User: The target is a tail tube GTA-gp10-like protein from Azospirillum, possibly just one domain: MSNANPHRGEVALVLGGTSVALRPSYEAIVEWEERLGRGTTEILMRLGASAFRVAELAAIVGAAARAGGATMTDADAGRLIVADGQVEVIPVVAKLLKHALTGGKDPEPGEAGAAVTGESPSAA

The starting binder is a nanobody, numbered sequentially rather than by an antibody scheme: QVQLQESGGGLVEAGGSLRLSCLGSGLVSTLLLQGWFRQAPGKEREFVASIFVRTGSPNYADSVKGRFTISRDNAKNTVYLQMSSLKPEDTAVYYCAGVILNELMVWGQGTQVTVSS

Computed backbone of the complex, before any changes:
């Protein structure tokens, strides 16, 4: 298994003792949105509301793992999530979904704190 | 540390309109998404609408499309939910919510909306 590549917005998840790269590719996003019947913004907000079932986590992880190069079905992902514990998986999936929404970038602290005012910089 | 405070709830007749507000305070620049959930008695909390803070791009649950509009006033750090063509089934406590950069979710305290038939 390859290491997660931050330049592709990938996040690493340990499943069954093995590090799996989760990639928020277009194909993965389309797949999990179809499987869950919801857009990624709604999915992320529902995850934060603790309104998720293990099968939904498995669909997201399965799609993202395959996009990251793994040969893993959603059912296999689900069994490993249950065996490892959902508590460890939820923060990683939340980060994956945030990367799907931001185009694969982690927000920088300075950028996150900057005012979105549209002020013009002086001559440059 | 972001705090969210809802206002604008109340009693309204079916077919009427109501506008909810959600004032954000604290480190509001850390908000990625804001939105609304609602919870009717005996039911699970359900997604209503969300808005991307940076772009203003909205997303709606199917049950409210065409009737509700979410918007954000960046200068006031306030998100609005304009509700029109209200039905008794829209009766619920409405919660403002936000996804922040370094945490999963922040919630307001909720505001009651009651739609009489």

Where does it sit?

Advisor: Mainly against the target's helical residues from T41 to A49 and from A94 to T102, and beside the loop carrying P107. All structures and effects on binding here are computed, not measured.

User: The first candidate combines S29E and L101I. Binder S29, in CDR1, grazes target A112. Binder L101, in CDR3, rests on target P107 and makes a backbone hydrogen bond to K98. How would the pair change the interaction?

Advisor: It likely wouldn't, so the starting sequence remains the working design. Isoleucine keeps both of leucine's contacts, and glutamate only brushes target G110 and A112.

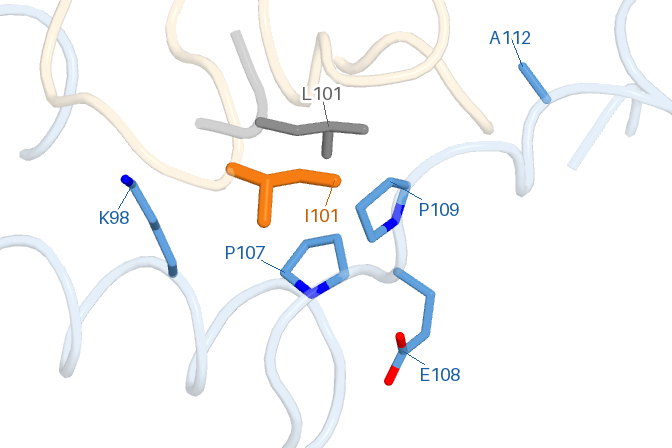
Binder L101I near target K98, P107 and P109, with the old side chain gray, the new one orange and target residues blue. Dashes in these pictures mark polar contacts in a single prediction; only those that persist from model to model count as bonds in the text.

User: How does S29G, removing that serine's side chain beside target A112, affect the favourability of binding?

Advisor: It is predicted to be unaffected, and serine stays. Glycine still grazes A112, so this side chain seems to contribute little.

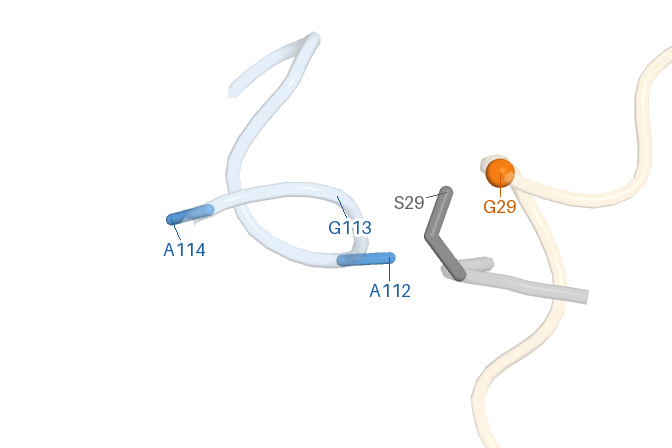
Binder S29G near target A112, G113 and A114.

User: Binder L33, in CDR1, lies against target T41, L44 and M45. Say what L33Y does to the interaction.

Advisor: It is predicted to loosen it greatly and is dropped. No reliable binding arrangement emerges, so new contacts can't be described. Tyrosine's rigid ring and hydroxyl may not fit the largely nonpolar spot that leucine fills.

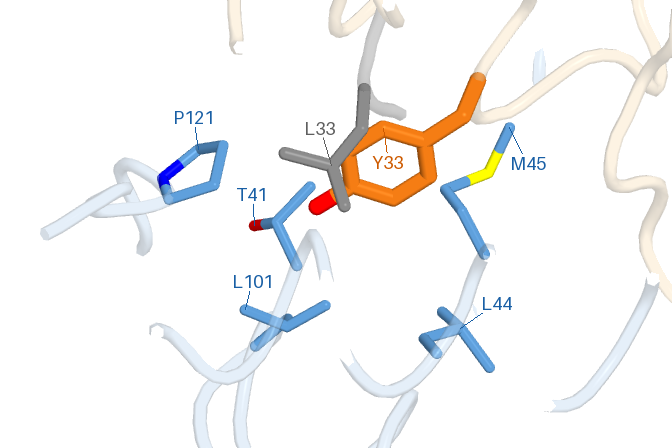
Binder L33Y with target T41, L44, M45 and L101.

User: True or false: L101F, replacing the binder leucine that touches target K98 and P107, would boost affinity.

Advisor: False; predicted affinity stays level, and leucine remains. The ring lies on target D106 instead, without the K98 hydrogen bond, and binder R54 loses its salt bridge to target E111. New packing may offset those losses.

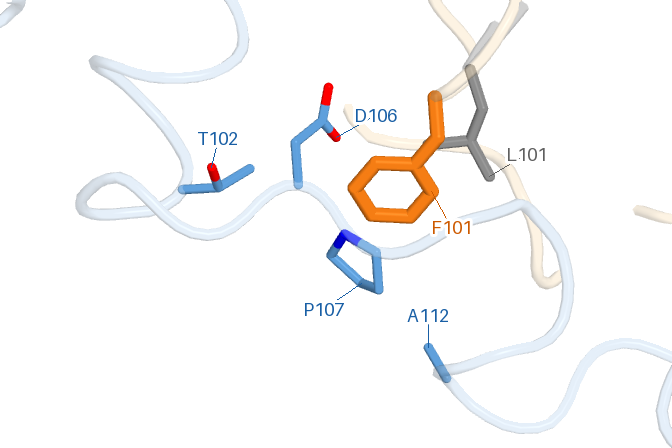
Binder L101F near target T102, D106 and P107.

User: Binder Q34, in CDR1, skims target M45, while M105, in CDR3, sits on M45 and G48. How would Q34M with M105F change the interaction?

Advisor: The model expects little change, and neither is kept. M34 still only skims M45. F105 adds target L44 to its contacts and the binder shifts, so a ring appears tolerated there, at least in this pairing.

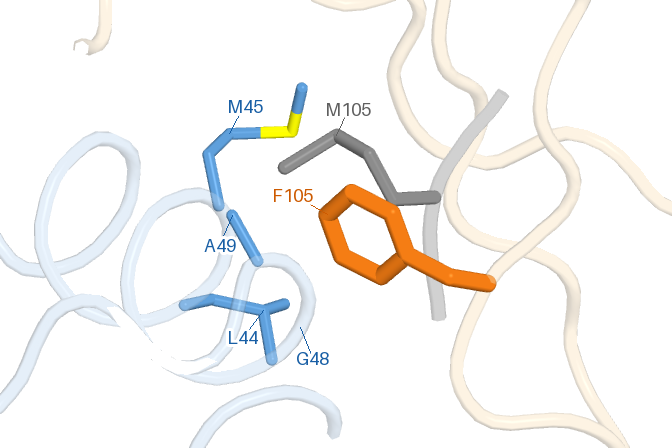
Binder M105F with target L44, M45, G48 and A49.

User: How is the favourability of binding affected by L101W, again replacing the binder leucine by target K98 and P107?

Advisor: It goes up in the prediction, and L101W joins the working design. Tryptophan spreads over target K98, T102, D106 and P107. Its broad rings plausibly cover more of this junction of helix and loop than leucine can.

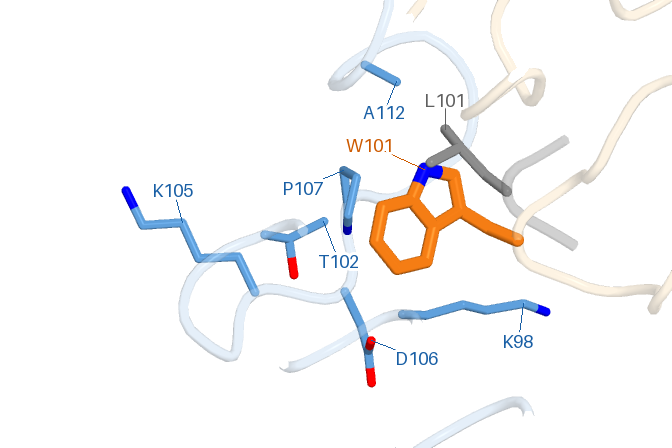
Binder L101W among target K98, T102, D106 and P107.

User: Binder V28, in CDR1, has no lasting contact with the target. Say what V28I does.

Advisor: Nothing notable; the modelled interaction holds, and valine stays. Isoleucine finds no consistent partner either, so its extra carbon probably has nothing to bury.

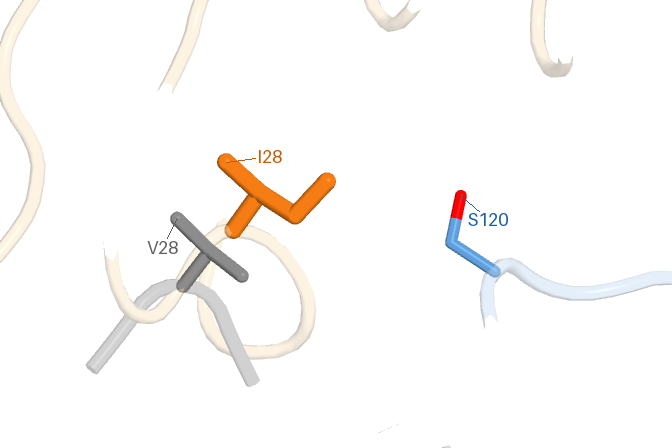
Binder V28I with target S120.

User: Binder I100, in CDR3, hydrogen bonds through its backbone to target K98. True or false: I100T would boost affinity.

Advisor: True, predicted affinity rises by a large margin, and the working design takes I100T. Threonine keeps that bond, and elsewhere binder N59 gains one to target E42. The local contacts don't explain so large a gain. A smaller, polar side chain may suit the loop's shape or its exposure to water.

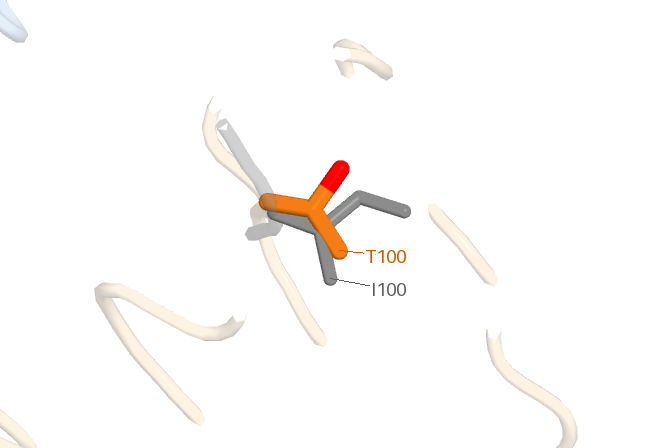
Binder I100T, with no target residue close enough to be drawn.

User: Binder W101 now touches target P107 and bonds through its backbone to K98, while M105 covers M45, G48 and A49. How would W101K with M105H change the interaction?

Advisor: They would weaken it sharply, by the prediction, so both are discarded. K101 keeps only P107. H105 touches G48 and hydrogen bonds to its backbone, but leaves M45 and A49. The binder shifts, and its S50 loses target M45 too. Lost nonpolar packing, or lysine's charge near target K98 and K105, could be responsible; neither mutation can be blamed alone.

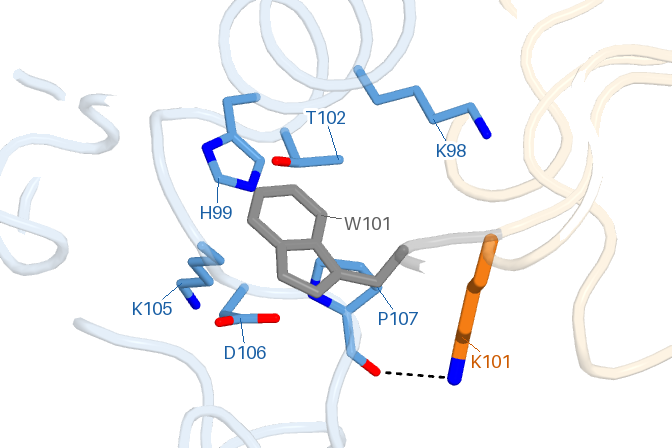
Binder W101K near target K98, T102, K105 and P107.

User: In CDR2, binder S50 touches target M45, and F52 leans on target L101. How do S50V and F52Y together affect the favourability of binding?

Advisor: It is computed to go up, and both enter the working design. Valine contacts T41 as well as M45, and tyrosine's hydroxyl can account for a new hydrogen bond to the backbone of target L101. As the binder resettles, its W101 gains target T102 and its N59 loses the E42 bond. Either mutation, or both, could supply the benefit.

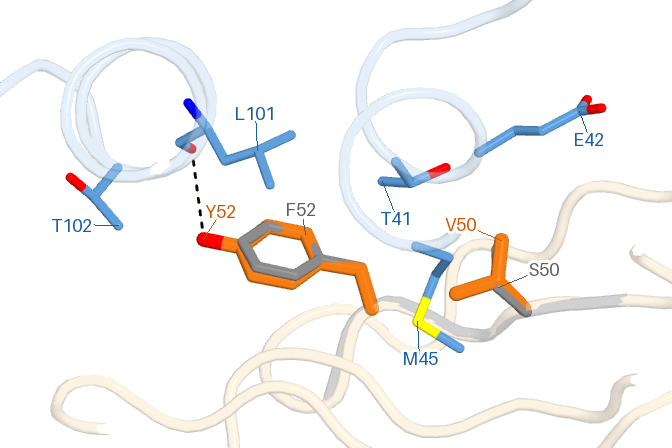
Binder S50V and F52Y with target T41, M45 and L101, the old binder overlaid on the new pose.

User: Binder V99, in CDR3, rests against target L44. Say what V99P does to the interaction.

Advisor: The predicted interaction holds, and valine stays. Proline also reaches L44, though the binder moves and its W101 loses the backbone bond to target K98. Either small nonpolar residue seems adequate here.

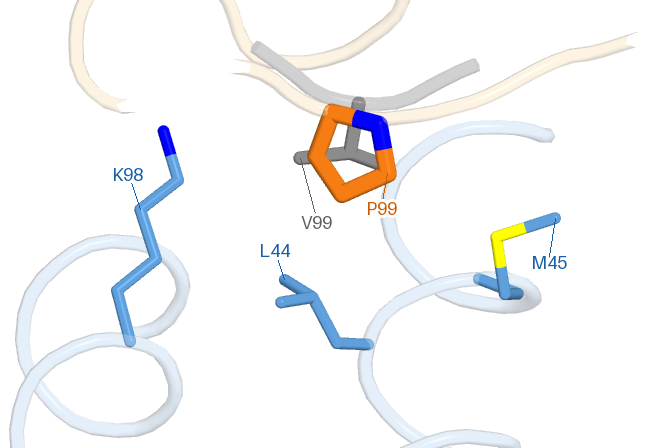
Binder V99P with target L44, M45 and K98.

User: True or false: V50S, restoring serine where the binder's valine meets target T41 and M45, would boost affinity.

Advisor: False; predicted affinity goes down, so valine is retained. Serine touches only M45, and the binder shifts. Because Y52 is unchanged, this isolates a contribution from valine, probably its nonpolar packing on T41. Binder N59 regains its bond to target E42, which is not enough to compensate.

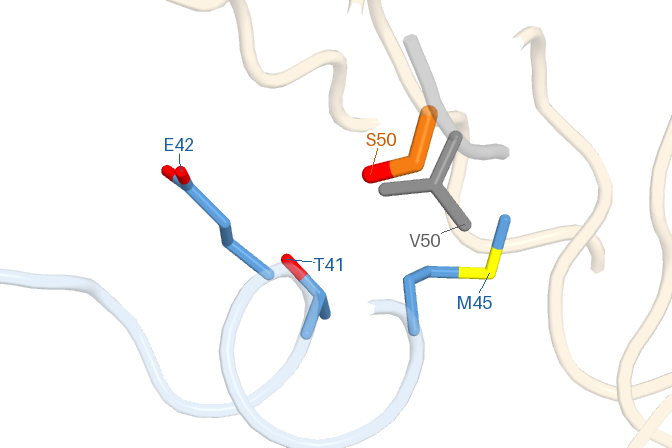
Binder V50S with target T41, E42 and M45.

User: Binder W101 covers target T102 and P107 and bonds to K98. How would going back with W101L change the interaction?

Advisor: It likely wouldn't, and the working design keeps tryptophan. In a shifted pose, leucine retains K98 and P107 but not T102. Tryptophan's earlier predicted advantage apparently depends on its surroundings, which now include T100, V50 and Y52.

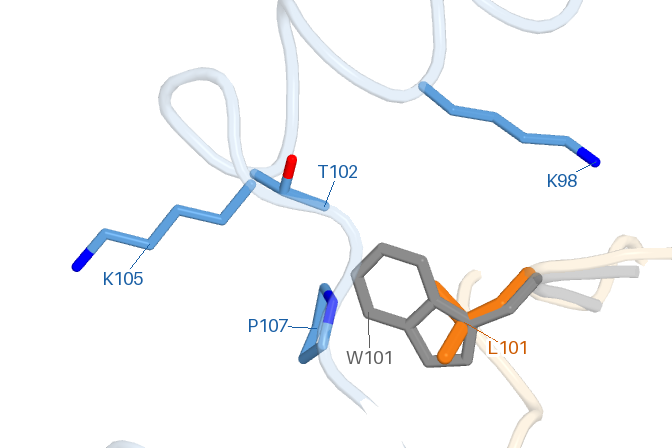
Binder W101L near target K98, T102 and P107.

User: Binder L32, in CDR1, lies against target K98. How does L32F affect the favourability of binding?

Advisor: It is essentially unaffected in the model, so leucine stays. Phenylalanine reaches target L44, K98, L101 and T102, but binder L33 loses its contact with target L101. The ring may simply take over surface its neighbour already covered.

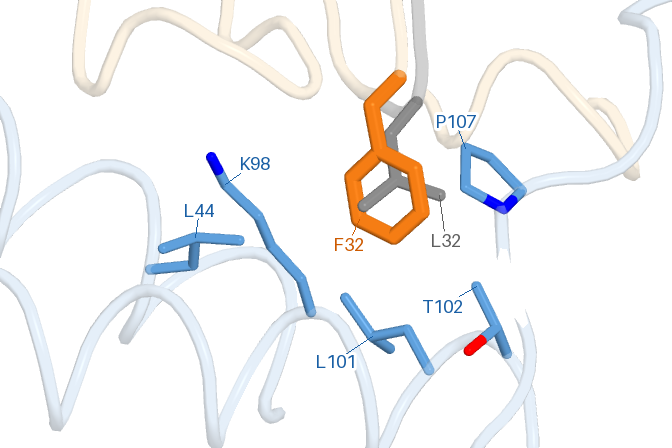
Binder L32F among target L44, K98, L101 and T102.

User: Binder N59, in CDR2, now only brushes target G39, T41 and E42, and N102, in CDR3, grazes K98. Say what N59E with N102R does.

Advisor: Nothing notable is predicted, and neither is carried forward. The binder shifts, E59 sits near the similarly negative target E42, and R102 just skims K98 and P109. Neither forms a salt bridge, and any repulsion may be softened by water at the interface's edge.

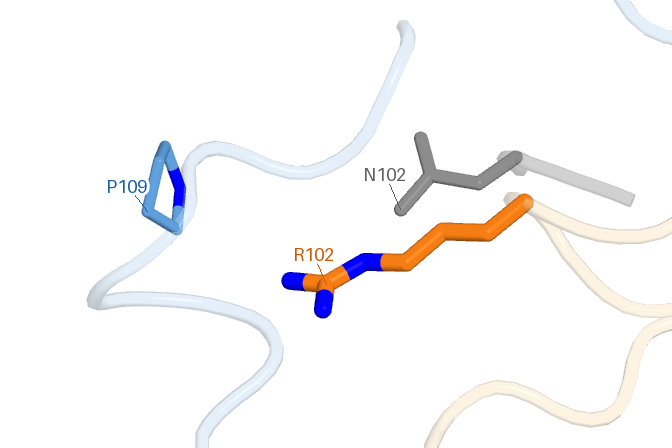
Binder N102R near target P109.

User: True or false: L32W, replacing the binder leucine against target K98, would boost affinity.

Advisor: False; predicted affinity falls, and leucine stays. Tryptophan touches target K98, T102, P107 and A112, but the binder shifts and its W101 loses T102. Since phenylalanine is tolerated, the larger rings may be crowding CDR3.

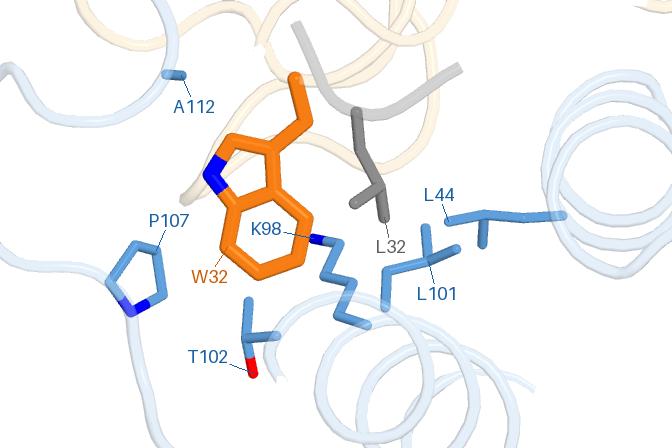
Binder L32W among target K98, T102, P107 and A112.

User: Which design comes out best overall?

Advisor: The one carrying S50V, F52Y, I100T and L101W: QVQLQESGGGLVEAGGSLRLSCLGSGLVSTLLLQGWFRQAPGKEREFVAVIYVRTGSPNYADSVKGRFTISRDNAKNTVYLQMSSLKPEDTAVYYCAGVTWNELMVWGQGTQVTVSS

It is predicted to bind far better than the start, with a confidently modelled interface.

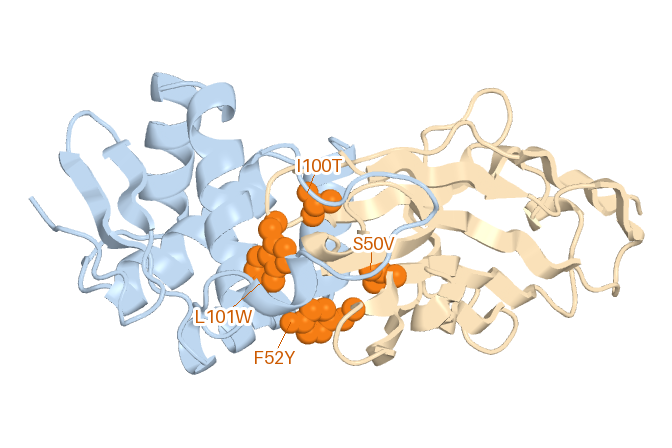
The final complex, with the target pale blue, the binder pale orange and side chains that differ from the start as orange spheres.

User: What does this target want from a binder?

Advisor: The predictions favor nonpolar cover over the target's T41 to A49 helix. Binder L33 and V50 meet T41 and M45, V99 meets L44, and L104 and M105 cover G48, supported by framework F37, F47 and W107.

On the other helix, they favor a design with CDR3 backbone bonds to target K98 and binder Y52 bonding to target L101's backbone, though tyrosine's own share is unresolved. Binder position 100 prefers threonine to isoleucine, and position 101 suits a sizeable nonpolar residue against target P107, with tryptophan helping in one setting and matching leucine in another.

They disfavor tyrosine at binder position 33, tryptophan at 32, serine at 50, and lysine at 101 combined with histidine at 105. The mutations tried at peripheral positions 28, 29, 59 and 102 bring no predicted gain, and extra contacts seem to offer little when they displace a neighbour's.